User: The target is an EfeO-type cupredoxin-like domain-containing protein from Pseudomonadota, and the binder is an antibody Fv. How does the starting design sit?

Target: MRDTTGVSRMRFVSVVSPLWLAACVFVPHAQAQDPVHLEVRDHHFTPDHFTVPAGQRFLIVLDNHDDTTDEFESYDLKFEKIVVPGGTITVHAGPLHPGTYKFFDDYHPDQATGTVTVTQEP

Starting design: VH: EVQLVQSGAEVKKPGSSVKVSCKASGGTFRKDVYSWVRQAPGQGLEWMGGIFPGVDTINYAQKFQGRVTITADESTSTAYMELSSLRSEDTAVYYCARFFMFSDKGGTSWGQGTLVTVSS VL: NFMLTQPHSVSESPGKTVTISCTRSSGSSSNLDIYWYQQRPGSAPTTVIYRNDKRASGVPDRFSGSIDSSSNSASLTISGLKTEDEADYYCQSQDRITKYAVFGGGTKLTVL

Here is the predicted structure of the unmutated complex.
């Protein structure tokens, strides 16, 4: 935009939209507003892969639809939470650097696995 | 193949307390439910309560509420049951058991039992 | 809480088949989830069947478990009876709301 017209000293300064847009890109800490929802059923996570932006805190909500105990565990993300039959757990995760992070269910480690891909923001 | 080894037999006076231990080996202690079941002479099995260390959940049978305390020590893989205000009818063999109540990983493991005799 | 009712005793001859019943009282709407334990005289119980119909490790295949949701009951069936099967048998389940575990009264099996 060519700034600056008319009484536009004020207009150019106050509506320096690129600068205000750059200042408006100052993102507040509202990272955990969209929880990631997972379920475990028949010894499999659904989804078994999801993507989150780097540098944000987020919540993962896991529902256990099995009639047996399951677990949400990650060495990479450093958590281990047991979920009783029909139960729901919430895990706090992030902020994370870009990369791929594994998780699994230690009650069924050869069947129930998944990954989180952390990407840089667009 | 979890193995459960309980503390030895005890003789107690009425009105006292007893604390029985159950040490687990093999498997992952915090990921199983540990229950206490007693059997009076000539009688059936009676559930007293259980603990799930990994979820920090404890449940007591109503009959024993207020007299039984069940705890677990993850650092030693040991579950405990303490029964207070003992009476002669508390004379029984006390078993610990790793229950599969919320697991499909095979059968329940039982300890060898601990005889508690309450006599004046 | 619910109750589990078993026959007091059953008897049968070697080589025959016996069925021990376990009936859950009314008032529970949760799915049946029944365990069976064997207890020989002077010994701790051992698991025979878990999760209704799964045999514990080392249990012979002549032992089987089943449930009947319409009659709110479970059965332990022992075929090809041997004298070594003579024991007390307990069914057990858990109330999914209160987490209270319930044992049946036990069944004495005599092999004659």
């Amino acid at each position: 935009m060519r700034d600056t017209t008319g009484v536009s000293r004020m207009r150019f300064v106050s509506v320096v939209s690129p600068l205000w847009l750059a200042a408006c890109v100052f993102v507040p800490h509202a990272q955990a507003q969209d929880p990631v929802h997972l379920e475990v059923r028949d010894h499999h996570f659904t989804p078994d892969h999801f993507t989150v932006p780097a540098g944000q805190r987020f919540l993962i909500v896991l529902d256990n639809h099995d009639d047996t105990t399951d677990e949400f565990e990650s060495y990479d993300l450093k958590f281990e939470k047991i979920v009783v039959p029909g139960g729901t757990i919430t895990v706090h995760a992030g902020p994370l650097h870009p990369g791929t992070y594994k998780f699994f269910d230690d009650y069924h480690p050869d069947q129930a696995t998944g990954t989180v891909t952390v990407t840089q923001e667009p | 193949e979890v193995q459960l080894v309980q503390s030895g037999a005890e003789v107690k006076k009425p009105g006292s307390s007893v604390k029985v231990s159950c040490k687990a080996s093999g498997g992952t202690f915090r990921k199983d439910v540990y229950s206490w079941v007693r059997q009076a002479p000539g009688q059936g099995l009676e559930w007293m309560g259980g603990i799930f260390p990994g979820v920090d959940t404890i449940n007591y049978a109503q009959k024993f509420q207020g007299r039984v305390t069940i705890t677990a020590d993850e650092s030693t893989s040991t579950a405990y049951m303490e029964l207070s205000s003992l009476r002669s009818e508390d004379t029984a063999v006390y078993y610990c058991a790793r229950f599969f109540m919320f697991s499909d990983k095979g059968g329940t493991s039982w300890g060898q039992g601990t005889l508690v005799t309450v006599s004046s | 809480n619910f109750m589990l009712t078993q026959p007091h005793s059953v008897s049968e001859s070697p080589g025959k088949t016996v069925t021990i019943s376990c009936t859950r009282s009314s008032g529970s709407s949760s799915n049946l989830d029944i365990y069976w334990y064997q207890q020989r005289p002077g010994s701790a119980p051992t698991t025979v069947i878990y999760r209704n119909d799964k045999r514990a490790s080392g249990v012979p295949d002549r032992f089987s478990g089943s449930i009947d949701s319409s009659s709110n009951s479970a059965s332990l069936t022992i075929s090809g009876l041997k004298t070594e099967d003579e024991a007390d048998y307990y069914c057990q389940s858990q109330d999914r709301i209160t987490k209270y575990a319930v044992f049946g009264g036990g069944t004495k099996l005599t092999v004659l």

Model: Heavy K31 reaches into an acidic cluster, forming salt bridges with target E71, E73, E80 and D106. Heavy R30 also pairs with target E80, and heavy F52 rests against target T69 and I82. CDR-H3 meets target loops at H43, T68, T69, P85, D106 and Y107, while light R51 pairs with target D67. Numbering is sequential along each chain. Nothing is measured in a lab: the structures are predicted, and each effect is judged from the computed interface.

User: What does heavy V55→L do? This CDR-H2 valine just grazes target I82 and V84.

Model: The mutant is predicted to bind worse, so the starting design remains the parent, meaning the best so far. No reliable pose emerges to explain why.

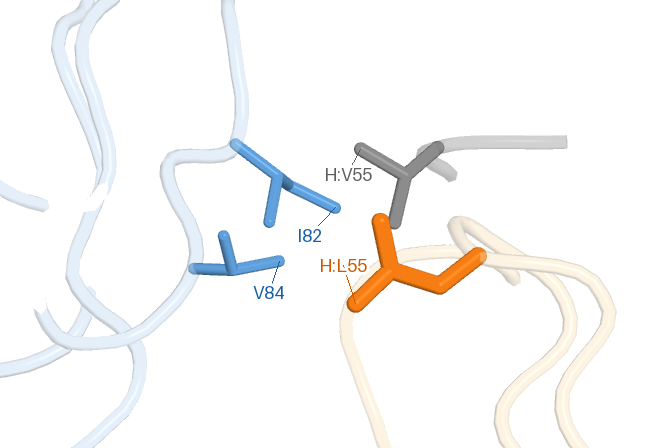
Heavy V55→L, with the old side chain gray, the new one orange, and target I82 and V84 blue. The close-ups each come from a single predicted structure, whose polar contacts are dashed; the discussion ignores those that don't recur across predictions.

User: And heavy F102→A, in CDR-H3? The phenylalanine lies against target P85, and its backbone hydrogen-bonds to target T69.

Model: It is predicted to bind worse and is dropped. Its pose is uncertain, but alanine may offer too little surface to replace the ring.

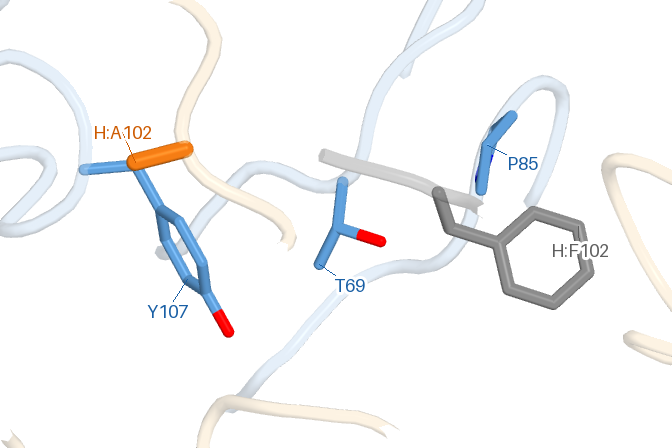
Heavy F102→A, laid onto the parent's pose, with target T69, P85 and Y107.

User: What about heavy K31→M with heavy F102→V? The CDR-H1 lysine contacts the acidic cluster and target Y107, and the phenylalanine meets target T69 and P85.

Model: This pair is predicted to bind far worse, and the parent stays. There is no dependable pose. Losing the charge is a plausible cause, though this mutant cannot separate the replacements.

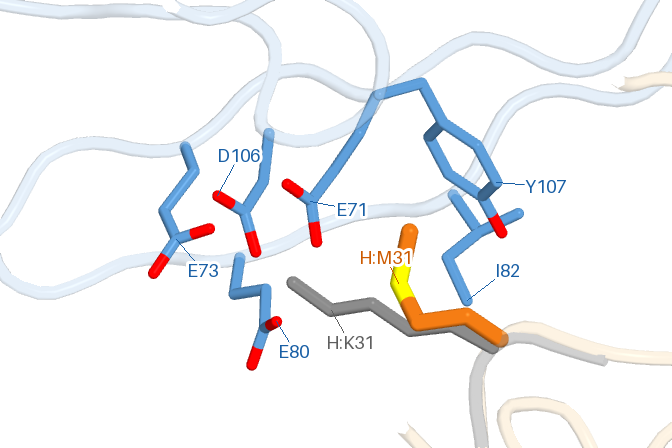
Heavy K31→M, laid onto the parent's pose, with target E71, E73, E80, I82, D106 and Y107.

User: How about heavy K31→I alone, replacing that same salt-bridging lysine?

Model: The mutant is predicted to bind far worse and is set aside. It cannot be placed with confidence, but isoleucine probably leaves the clustered carboxylates without a countercharge.

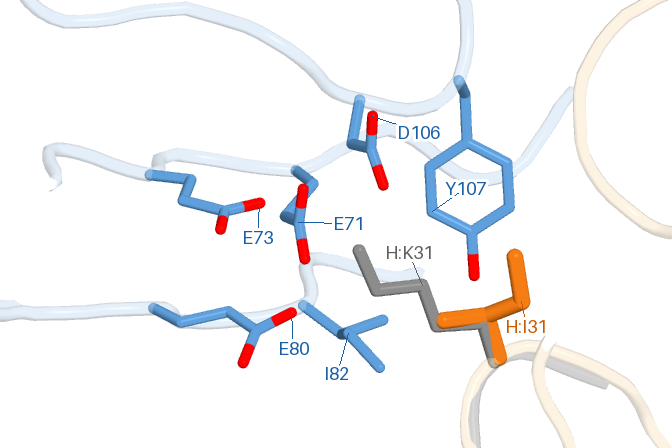
Heavy K31→I, laid onto the parent's pose, with target E71, E73, E80, I82, D106 and Y107.

User: What happens with heavy F102→R and light K99→F? The phenylalanine touches target T69 and P85, while the CDR-L3 lysine has no lasting contact.

Model: With both, the design is predicted to bind better and becomes the parent. The pose shifts. Heavy R102 forms a salt bridge with target D106 and leans on target Y107, while light F99 skims target T69. Heavy M101 now packs against target Y107, heavy S103 hydrogen-bonds to that tyrosine's backbone, and heavy K31 adds packing with target E80. Lost are the contacts of heavy D104 with target H43, heavy K105 with target Y107, and light R51 with target D67. A better fit around target D106 and Y107 may explain the gain, but neither replacement can take sole credit.

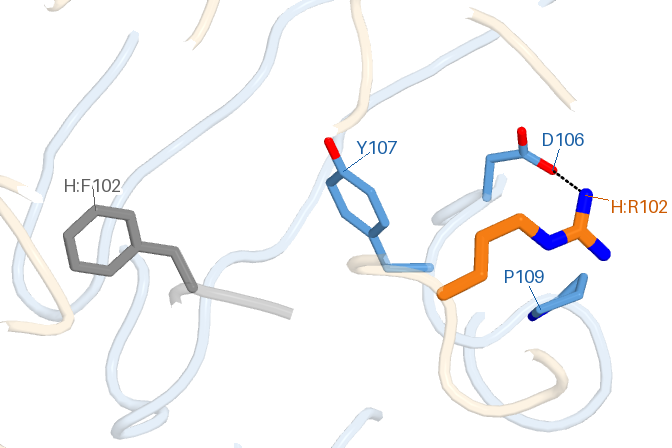
Heavy F102→R, with the old binder laid onto the new pose, beside target D106, Y107 and P109.

User: And heavy F52→I? That CDR-H2 ring sits against target T69 and I82.

Model: It is predicted to bind far worse, so phenylalanine stays. Isoleucine only brushes target T69 and Y107, and heavy R102 loses its packing on target Y107. Heavy D104 gains contact with target P109, and light I97 with target D67, but these apparently cannot make up for a broad ring covering target I82.

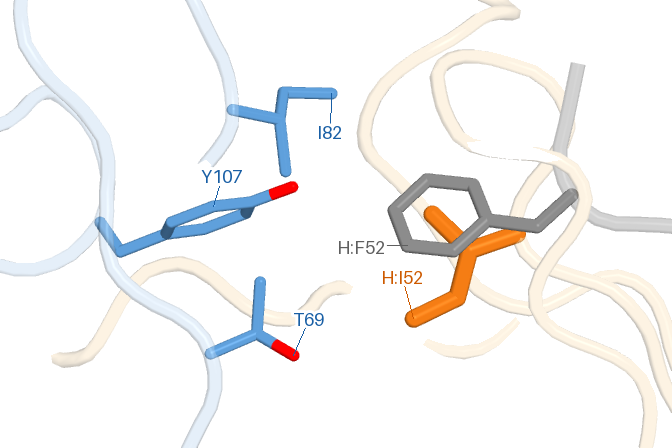
Heavy F52→I with target T69, I82 and Y107.

User: What about heavy S103→E? This CDR-H3 serine hydrogen-bonds to target H108 and the backbone of target Y107.

Model: This mutant is predicted to bind better and is carried forward. Glutamate makes only faint contact with target H43, Y107 and H108, while heavy R102 gains packing on target P109. The loop may settle more favorably, but the contacts do not clearly explain the gain.

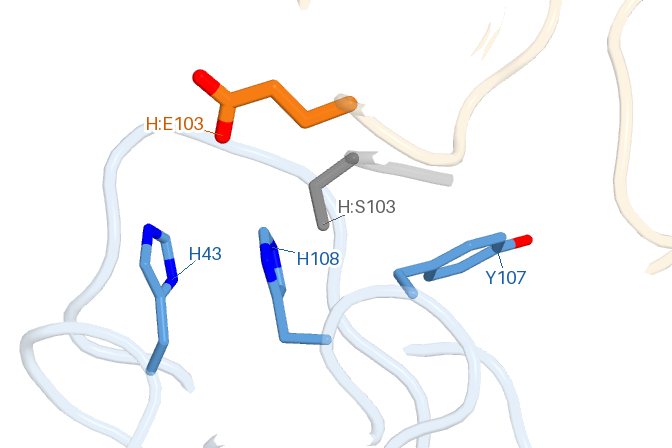
Heavy S103→E with target H43, Y107 and H108.

User: How do heavy F52→S and light R96→N fare together? The ring covers target T69 and I82, and the CDR-L3 arginine grazes target D67, T69 and P85.

Model: The combination is predicted to bind far worse, and neither is kept. No pose is trustworthy. Losing the ring would fit the result for heavy F52→I, although the light replacement may contribute.

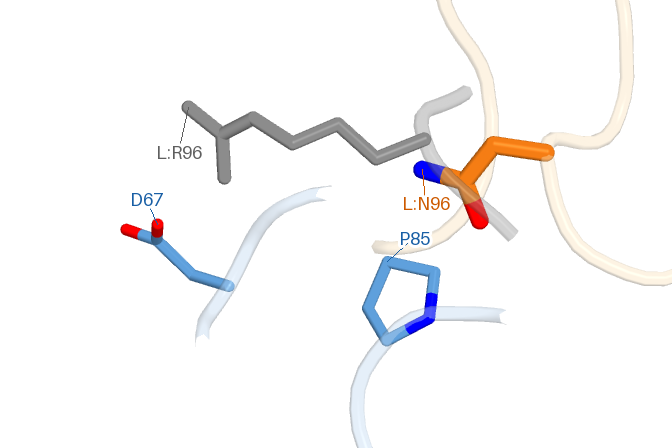
Light R96→N with target D67 and P85.

User: What does heavy V55→L do in the current parent, where the valine rests against target I82?

Model: Here it is predicted to bind better, making it the new parent. Leucine also rests on target I82, while heavy F52 loses its packing with target T69. The same replacement is unfavorable in the starting design, so size alone is no explanation. Perhaps the shifted pose lets the longer side chain fit.

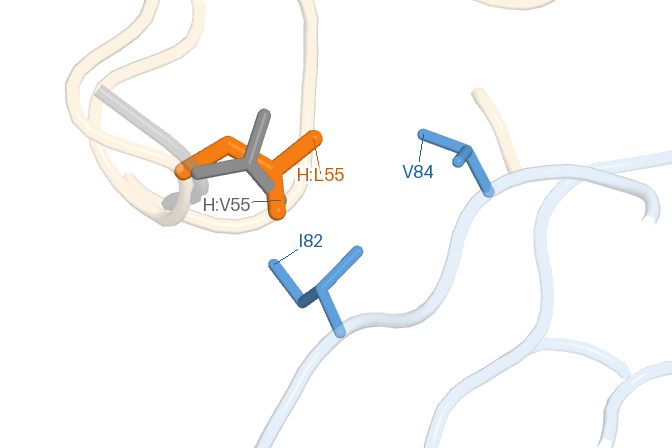
Heavy V55→L with target I82 and V84.

User: And its neighbor, heavy G54→E? The glycine lightly touches target I82.

Model: With glutamate, the design is predicted to bind far worse, so glycine remains. The pose is unresolved. The side chain might crowd the interface, strain the loop or be repelled by target E71 and E80.

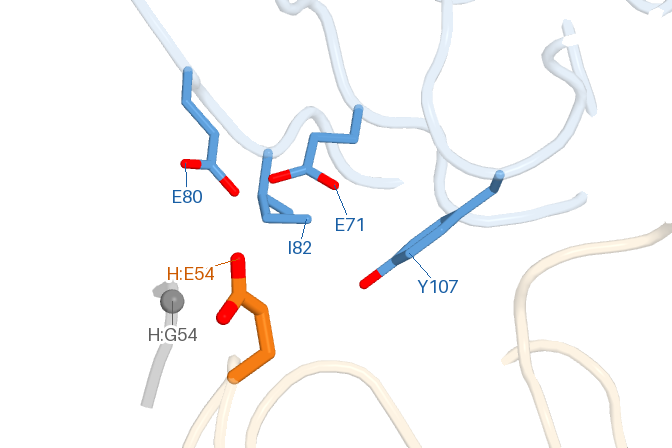
Heavy G54→E with target E71, E80, I82 and Y107.

User: What about heavy R102→K? In this parent, the arginine lies along target Y107 and P109.

Model: Predicted binding is about the same, and the parent keeps arginine. Lysine preserves that packing and adds a salt bridge with target D106, without evident benefit. Either long, positive side chain seems to serve.

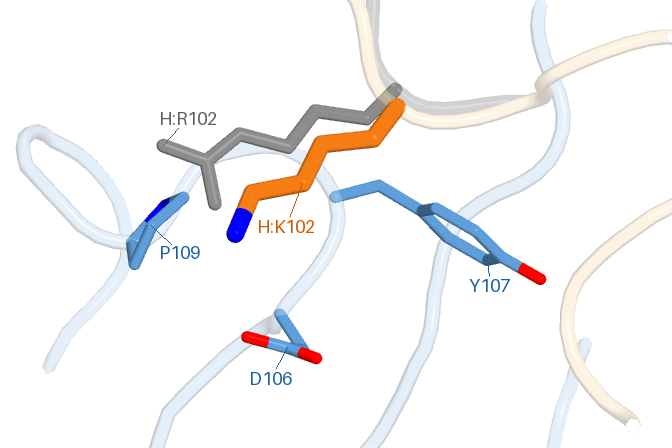
Heavy R102→K with target D106, Y107 and P109.

User: How about heavy K31→N? The lysine pairs with target E71, E73, E80 and D106, packs against target E80 and Y107, and makes a backbone hydrogen bond to that tyrosine.

Model: The mutant is predicted to bind far worse and is discarded. Asparagine keeps the target Y107 contacts and hydrogen-bonds to target E71 and D106, but the salt bridges are gone. A short, neutral amide is apparently a poor substitute for a charge among so many acids.

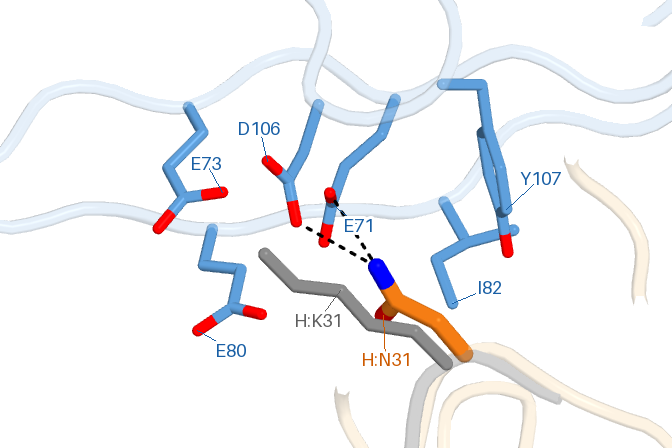
Heavy K31→N with target E71, E73, E80, I82, D106 and Y107.

User: And heavy F52→R, where the ring now leans on target I82?

Model: That one is predicted to bind far worse, leaving the parent unchanged. No convincing pose is available, but a flexible, charged side chain probably suits this hydrophobic spot poorly.

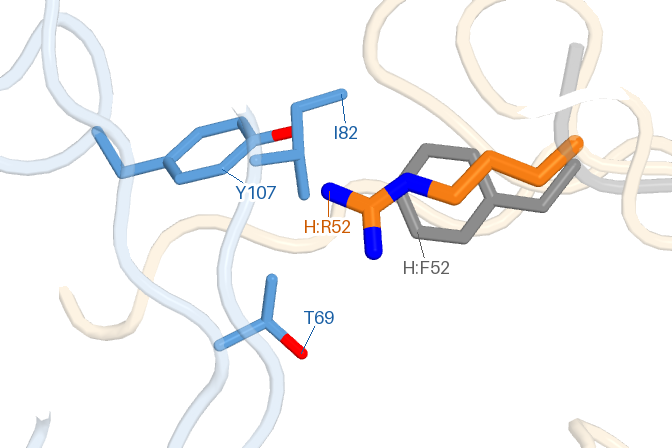
Heavy F52→R, laid onto the parent's pose, with target T69, I82 and Y107.

User: What about heavy K31→R with light I97→T? The lysine engages the acidic cluster and target Y107, and the CDR-L3 isoleucine skims target V84 and P85.

Model: This mutant is predicted to bind worse, so the parent stands. Arginine retains the salt bridges, threonine sits against target V84, and heavy F52 regains target T69. These contacts do not account for the decline, and either replacement could be responsible.

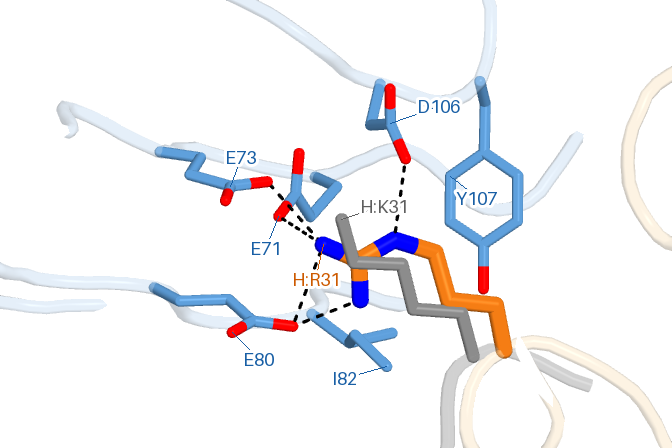
Heavy K31→R with target E71, E73, E80, I82, D106 and Y107.

User: Which design is best overall?

Model: The one carrying heavy V55→L, heavy F102→R, heavy S103→E and light K99→F. It is predicted to bind far better than the start, with a confidently modelled interface.

Final design: VH: EVQLVQSGAEVKKPGSSVKVSCKASGGTFRKDVYSWVRQAPGQGLEWMGGIFPGLDTINYAQKFQGRVTITADESTSTAYMELSSLRSEDTAVYYCARFFMREDKGGTSWGQGTLVTVSS VL: NFMLTQPHSVSESPGKTVTISCTRSSGSSSNLDIYWYQQRPGSAPTTVIYRNDKRASGVPDRFSGSIDSSSNSASLTISGLKTEDEADYYCQSQDRITFYAVFGGGTKLTVL

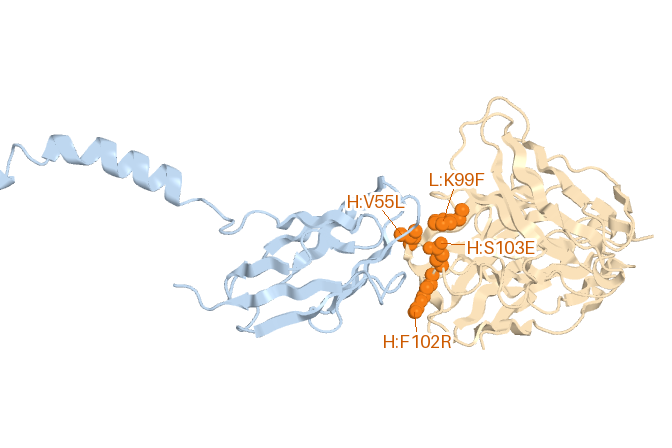
The whole final complex, with the target pale blue, the binder pale orange, and side chains that differ from the start as orange spheres.

User: What does this target want from a binder?

Model: The predictions favor positive charge at the acidic cluster: lysine at heavy 31, reaching target E71, E73, E80 and D106, with heavy R30 alongside. They favor hydrophobic cover for target I82, from phenylalanine at heavy 52 and, in the shifted pose, leucine at heavy 55. In that pose, arginine or lysine at heavy 102 suits target Y107 and P109, and glutamate is preferred to serine at heavy 103, for unclear reasons. Heavy M101 against target Y107 and light F99 against target V84 complete the modelled interface, though neither is tested alone.

The predictions argue against neutral residues at heavy 31, smaller or charged replacements for the heavy F52 ring, and glutamate in place of heavy G54.